# Shaping a nanobody against a phage tail protein

The target is a phage tail protein, or possibly one domain of it. Its binding site is mostly helical, mixing acidic side chains with hydrophobic patches.

Target sequence: MKIKVSQLSNRVHEVKRSNRNMEKMYDLQLMMAKADDIADMEPVEIIKIQRDMLHDSIDFLTTVLGLNKQETEKLGDLEFADTIQAVNYTFERMMGMSDEDIDLAAKKQDASKSKD

Starting nanobody: QVQLQESGGGTVQPGGSLKLSCSAAPEDASKFKMVGWFRQAPGQEREFVAGIRRAFSITYYADSVKGRFTISRDNAMNAVYLQMNSVKAEDTAVYYCAATTKTVLRPYAEDMEYWGQGTQVTVSS

This is the structural model for those sequences.
């Protein structure tokens, strides 16, 4: 499939839904879900999880998108929130949402009970 | 029977500021994975405003409010806040707090399990 991740560049990336790429996606999603459930963590534990999440997010994007050197440098300069937005977009596309599906869902302009 | 309690609504002049809050009982709030603010003006469809994910407090903003509104969380108070700065007439709406215990990528309205009663924000001179 072809996707463009505007946080990184205007280049179109060829992304395969290979078993290897899908496994990387699921592993990162599981890490994010575990972070939602962690309560009462010590500060050092929080730092370790944040570092691991950042590392795994960078590895995911670099590997799955096949980033070049310039895009990899750009990724290293992003703020964490922008990195996560790029990850979320890539997840949605790999799970089969089109750009139109994502745009429609983000706008959410209808009465919720009448969505067909 | 989760209850979301909104507060902080009122009348504000254009260019002014207002802070909304959304709270729940600690045992309920501790299970929320995403909390969002939505708004609905008369005769308009409900629209997303801002959201905050429990993991790392990742924030989400509608383009129309980005740079003017700030969502934040206070775990000690089991509360989520929406700081509204530089308000405009088009910000006039009923603001709803919503929350879900589901793991979600983005704060889509259809994924929200619990909704508040809404608080009116009116921007007028």
């Amino acid at each position: 499939m072809k996707i463009k991740v505007s946080q990184l560049s205007n280049r179109v990336h060829e992304v395969k839904r290979s078993n290897r790429n899908m496994e990387k996606m699921y592993d990162l999603q599981l890490m994010m879900a575990k972070a939602d459930d962690i309560a009462d963590m010590e500060p050092v534990e929080i730092i370790k999880i944040q570092r691991d999440m950042l590392h795994d997010s960078i590895d995911f994007l670099t590997t799955v998108l096949g980033l070049n050197k310039q895009e990899t440098e750009k990724l290293g300069d992003l703020e964490f929130a922008d990195t996560i937005q790029a990850v979320n977009y890539t997840f949605e596309r790999m799970m089969g949402m089109s750009d139109e599906d994502i745009d429609l869902a983000a706008k959410k302009q209808d009465a919720s009970k009448s969505k067909d | 029977q989760v209850q979301l309690q909104e507060s902080g609504g009122g009348t504000v002049q254009p260019g002014g500021s207002l802070k909304l809050s959304c709270s729940a009982a600690p045992e309920d709030a501790s299970k929320f994975k995403m909390v969002g603010w939505f708004r609905q003006a008369p005769g308009q469809e409900r629209e997303f405003v801002a959201g905050i994910r429990r993991a790392f407090s990742i924030t989400y903003y509608a383009d129309s409010v980005k740079g003017r509104f700030t969502i934040s969380r206070d775990n000690a108070m089991n509360a989520v806040y929406l700081q509204m700065n530089s308000v405009k007439a088009e910000d006039t709406a009923v603001y709803y707090c919503a929350a879900t215990t589901k793991t979600v990528l983005r704060p889509y309205a259809e994924d929200m399990e619990y909704w508040g009663q809404g608080t009116q924000v009116t921007v007028s001179s």

All structures and outcomes here come from computation, and none from an assay. Numbering is sequential along each chain, not an antibody scheme, and residues belong to the binder unless marked as the target's. Each trial modifies the baseline, meaning the best design so far.

## CDR2 and CDR3 across the site

Q: Y60 in CDR2 rests against target Q85, while A109 in CDR3 grazes target K108. What does Y60L/A109I do?

A: Predicted affinity rises, and both replacements enter the baseline. L60 only brushes the target, but I109 lies against target K107 and K108 and forms a backbone hydrogen bond with target A105. Framework F48 gains another with target A106. The larger side chain at 109 may settle this segment, though neither replacement is tested alone.

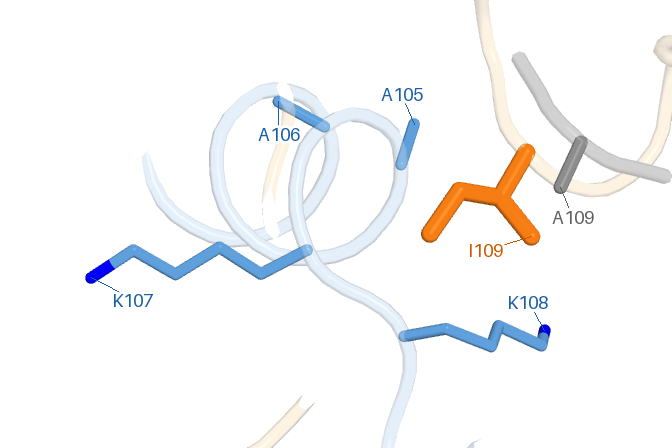
A109I beside target A105 to K108, with the old side chain gray, the new one orange and target residues blue. Dashes in these pictures mark polar contacts in a single prediction; some don't hold up in repeat predictions, and the text doesn't count them.

Q: R106 in CDR3 forms a salt bridge with target E92. How does R106Q fare?

A: It ranks far worse, with no reliable placement on the target. Glutamine is polar but neutral, so the lost charge pairing is the likely cause.

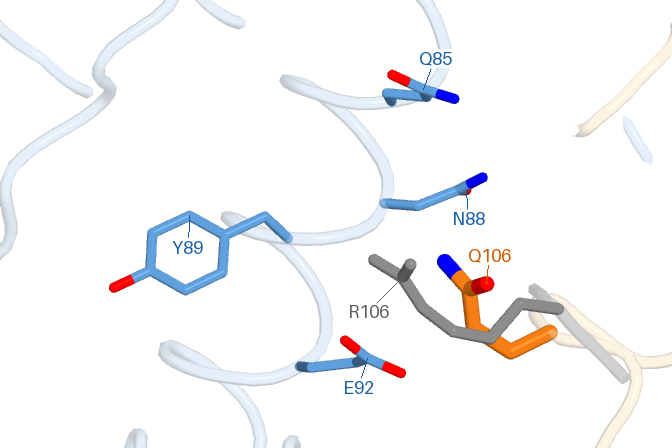
R106Q near target Q85, N88, Y89 and E92.

Q: In CDR2, R53 pairs with target D36 and hydrogen-bonds to the backbone of target M32. F56 sits in a largely hydrophobic pocket including target I49, M53 and F80, and L60 skims target Q85 and N88. What follows from R53Y/F56Y/L60F?

A: Predicted affinity falls sharply, and the binding geometry becomes uncertain. Losing the salt bridge or pushing a hydroxyl into the pocket could each contribute.

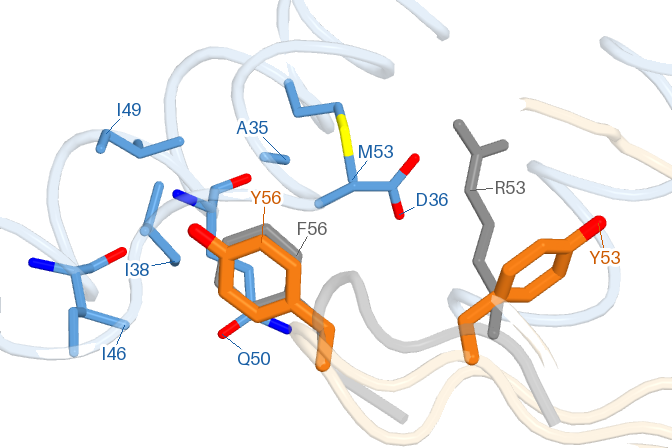
F56Y and R53Y overlaid on the baseline pose, near target D36, I49 and M53.

Q: T103 in CDR3 touches target A33, close to where R53 meets target D36. What about R53N/T103L?

A: The variant scores far below the baseline and has no dependable pose. Asparagine lacks arginine's reach and charge, and leucine may crowd the helix.

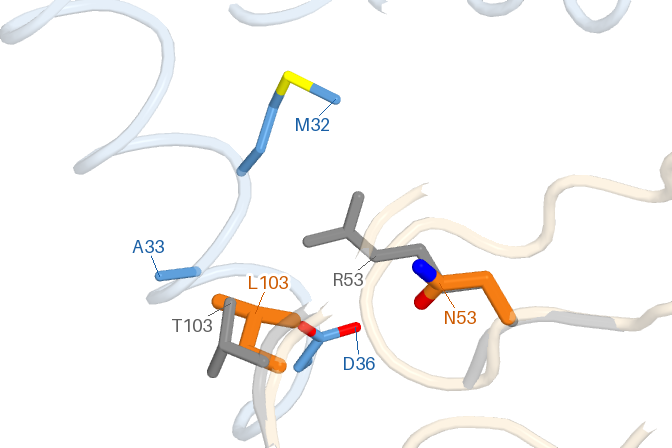
T103L and R53N overlaid on the baseline pose, with target M32, A33 and D36.

Q: L105 in CDR3 leans on target N88 and F91, and its backbone hydrogen-bonds to that asparagine. What happens with L105S?

A: The modelled interaction gets much weaker, leaving the complex poorly defined. Serine could still offer the backbone bond, which suggests that leucine's hydrophobic bulk is what matters.

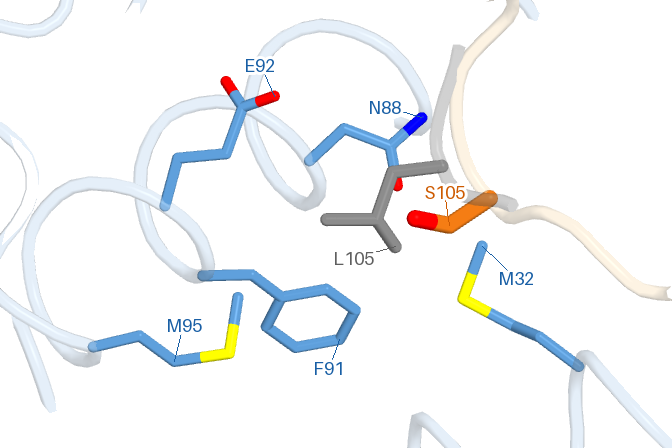
L105S among target M32, N88, F91 and M95.

Q: R54 in CDR2 bonds to the backbone of target D36 and pairs with target D37, while I58 covers target F80 and I84. Where does R54S/I58P rank?

A: It ranks far worse, and its contacts cannot be trusted. Serine gives up a charge and proline may distort the loop, but their effects cannot be separated.

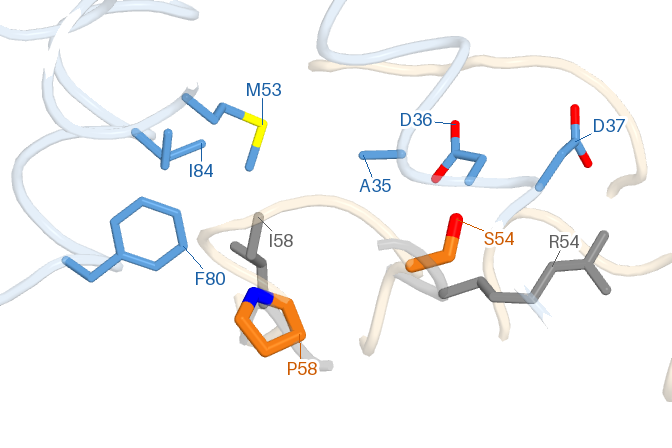
I58P and R54S overlaid on the baseline pose, near target D36, D37, F80 and I84.

## Around the target's aspartates and hydrophobic pocket

Q: T103 still rests on target A33. What does T103S do by itself?

A: It scores above the baseline and is carried forward. S103 keeps that contact and adds a hydrogen bond to target D36. Shedding threonine's methyl group probably frees the hydroxyl to turn toward the aspartate.

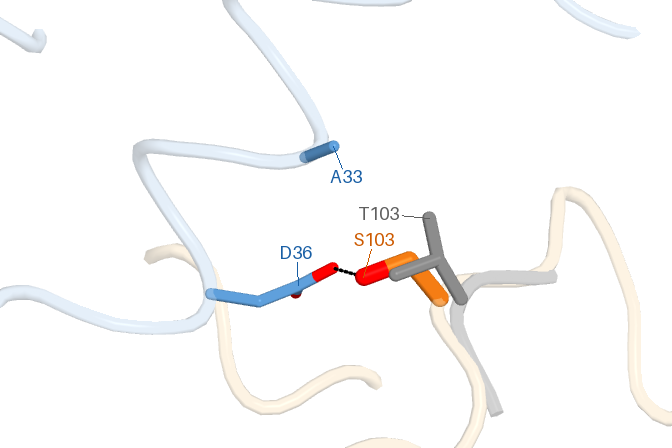
T103S beside target A33 and D36.

Q: F56 occupies the pocket, L60 lightly meets target Q85 and N88, and R106 pairs with target E92. How does F56Y/L60N/R106L compare?

A: Predicted affinity falls steeply, and no convincing pose emerges. Given R106Q, removing the arginine could be enough to explain this, so the other replacements are hard to judge.

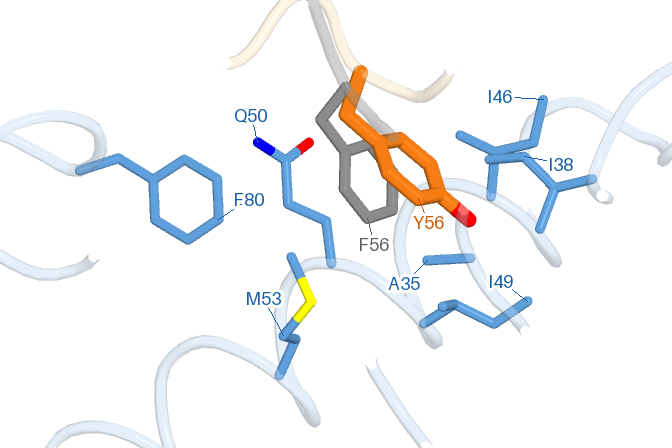
F56Y overlaid on the baseline pose, among target A35, I49, M53 and F80.

## The rim of the interface and the later part of CDR3

Q: L60 just reaches target Q85 and N88, while K102 and E110 in CDR3 have no consistent partner. What comes of L60M/K102R/E110H?

A: The design ranks better, and all three replacements join the baseline. M60 grazes target Q85, H110 grazes target A105 and D110, and R102 finds no steady contact. Y108 gains packing against target E92, while F56 loses target I38. Removing a negative charge near target D110 may help, but these contacts do not clearly explain the gain.

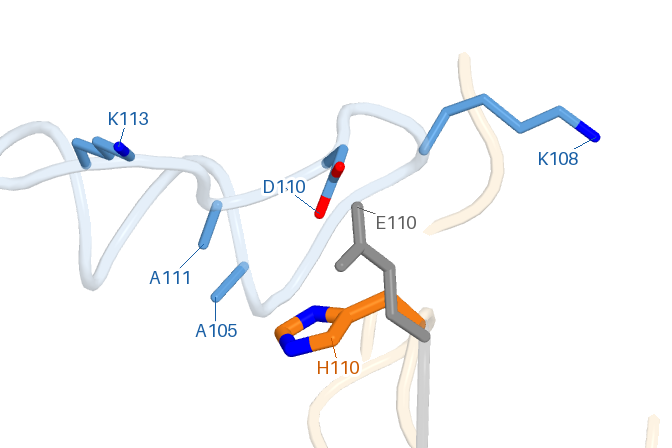
E110H near target A105, K108 and D110.

Q: K33 in CDR1 touches target D36 and pairs with target D37, and I58 lies on target F80 and I84. Y108 in CDR3 hydrogen-bonds to target E92 and presses against it and target A105. What does K33R/I58V/Y108K do?

A: It scores far below the baseline, with no clear binding arrangement. Exchanging a ring for lysine is the most drastic change, although the two conservative replacements could also cost something.

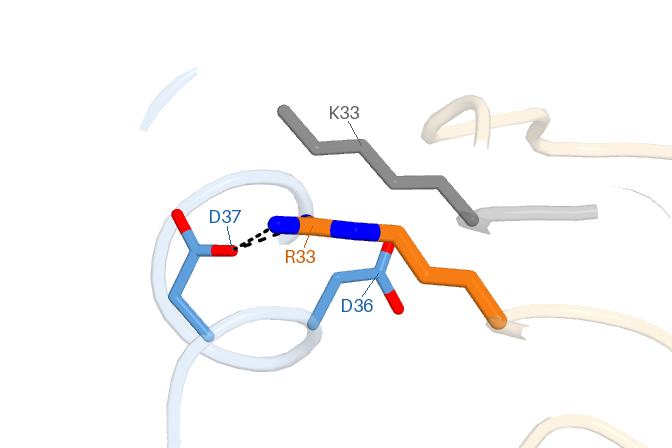
K33R beside target D36 and D37.

Q: With Y108 lying against target E92 and A105, what is the effect of Y108H alone?

A: The modelled interaction gets weaker. H108 keeps the hydrogen bond to target E92 and the contact with target A105, but no longer packs against the glutamate. Tyrosine's larger ring seems to fill this space better.

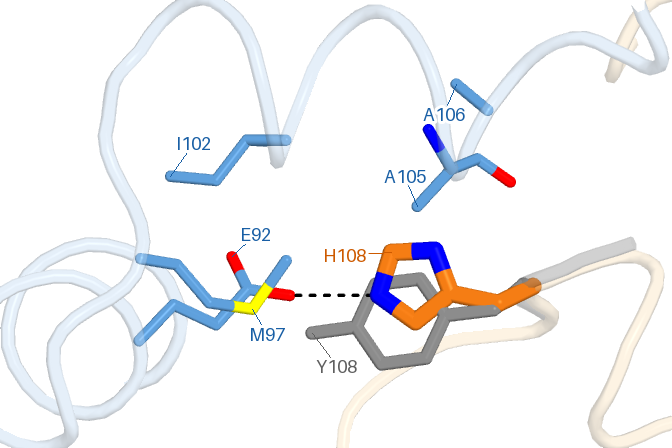
Y108H among target E92, M97, I102 and A105.

Q: I109 contacts target K107 and K108 and shares a backbone hydrogen bond with target A105. How does I109E fare beside those lysines?

A: Predicted affinity falls. E109 retains only the contact with target K108, and F48 loses its backbone bond and packing with target A106. Nonpolar packing appears to align these backbones better than an opposite charge does.

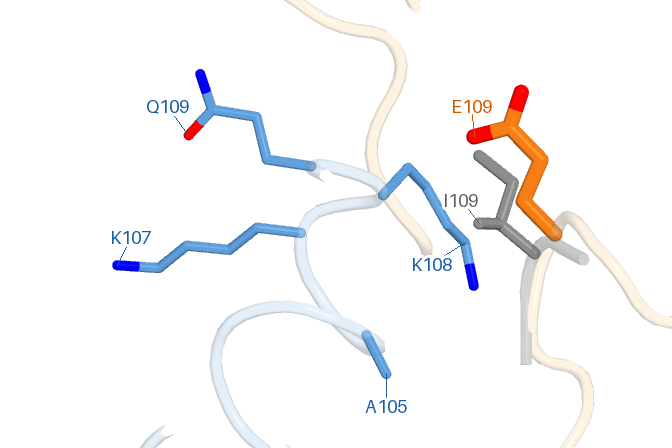
I109E near target A105, K107, K108 and Q109.

## The hydrophobic contacts and the base of CDR3

Q: S103 touches target A33 and bonds to target D36, while L105 sits against target N88 and F91. What happens with S103G/L105E?

A: The pair ranks far worse and cannot be placed with confidence. Glycine removes the hydroxyl, and glutamate brings charge to a hydrophobic contact, so both are plausible causes.

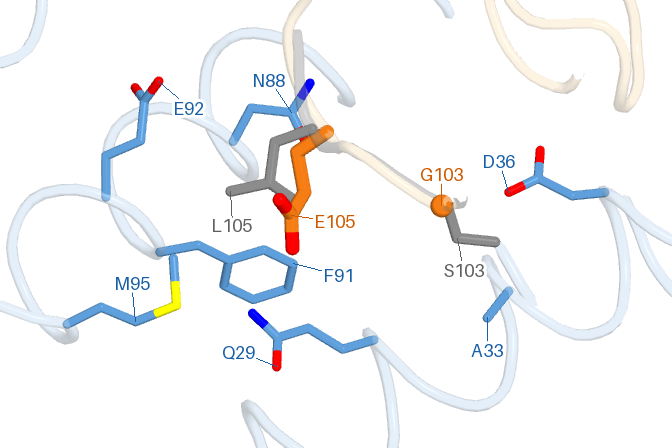
L105E and S103G overlaid on the baseline pose, near target A33, D36, N88 and F91.

Q: A55 in CDR2 nestles against target A35 and D36, bonding to the latter through its backbone, and F56 fills the neighbouring pocket. What does A55H/F56W bring?

A: The modelled interaction gets far weaker, and the pose is unresolved. Both side chains grow, perhaps beyond the room available.

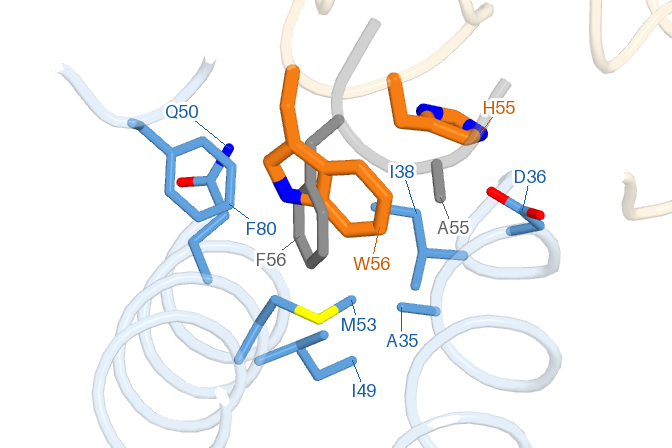
F56W and A55H among target A35, D36, I49, M53 and F80.

Q: Y114, at the base of CDR3, makes no lasting contact with the target. How does Y114K compare?

A: It ranks about the same, so the baseline keeps tyrosine. F56 regains contact with target I38, but K114 finds no partner, as expected for a position outside the interface.

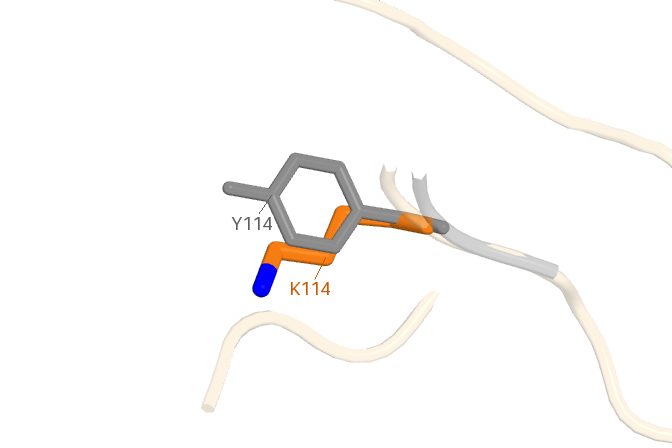
Y114K, with no target residue close enough to draw.

Q: A55 meets target A35 and D36, F56 sits in the pocket, and L105 contacts target N88 and F91. What results from A55V/F56G/L105Y?

A: Predicted affinity falls a long way, with no trustworthy pose. Glycine would leave the pocket empty, and the two larger side chains may fit poorly too.

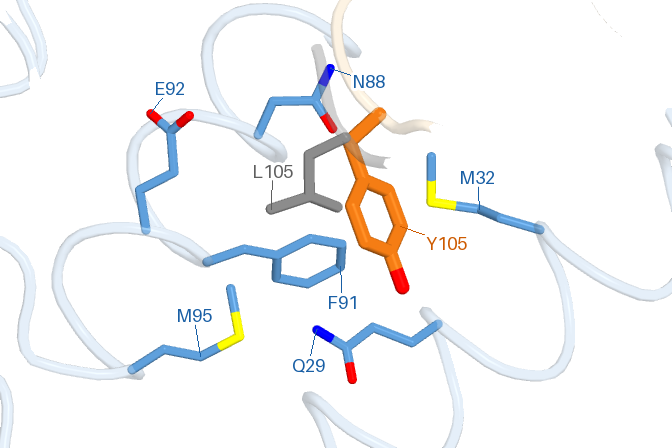
L105Y near target M32, N88, F91 and M95.

## The acidic contacts

Q: R53 forms a salt bridge with target D36, and Y108 hydrogen-bonds to target E92. What about R53N/Y108E?

A: It scores far below the baseline, and its placement is uncertain. The likely reasons are a lost attraction to target D36 and a new repulsion from target E92.

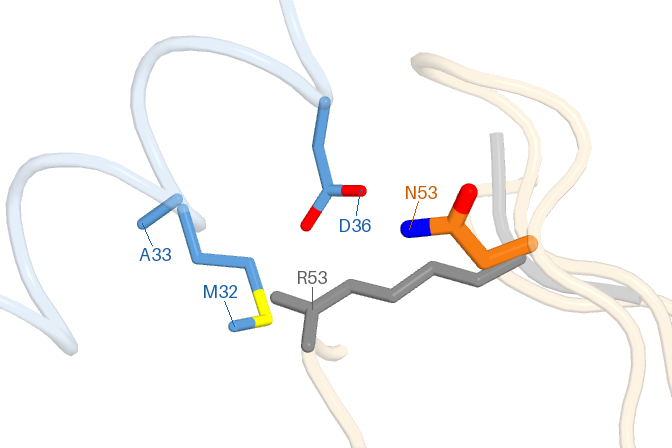
R53N overlaid on the baseline pose, beside target M32, A33 and D36.

## The whole interface

The best design carries Y60M/K102R/T103S/A109I/E110H. It ranks far better than the start, and its interface is predicted with confidence.

Final sequence: QVQLQESGGGTVQPGGSLKLSCSAAPEDASKFKMVGWFRQAPGQEREFVAGIRRAFSITMYADSVKGRFTISRDNAMNAVYLQMNSVKAEDTAVYYCAATTRSVLRPYIHDMEYWGQGTQVTVSS

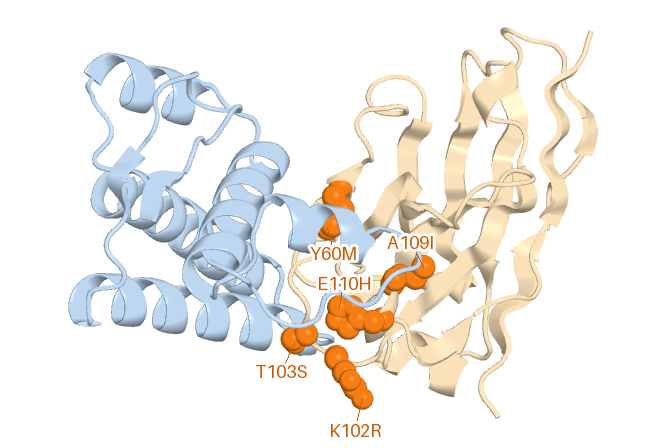
The final complex, with the target pale blue, the binder pale orange and side chains that differ from the start as orange spheres.

The predictions favor positive charges and hydrogen-bond donors facing the target's acids. K33, R53, R54 and a small serine at 103 gather around target D36 and D37, while R106 and Y108 engage target E92. They also favor well-fitted hydrophobic side chains: A55 against the helix, F56 in the pocket, I58 on target F80 and I84, L105 on target F91, and I109 where the two backbones pair.

Single replacements support the choices at 103, 105, 106, 108 and 109, whereas the CDR1 and CDR2 preferences rest on combined changes. Positions 60, 102, 110 and 114 appear more tolerant. For predicted affinity, avoid removing the arginines that face the acids, making 105 or 109 polar, or shrinking the ring at 108, and be wary of resizing 55 and 56.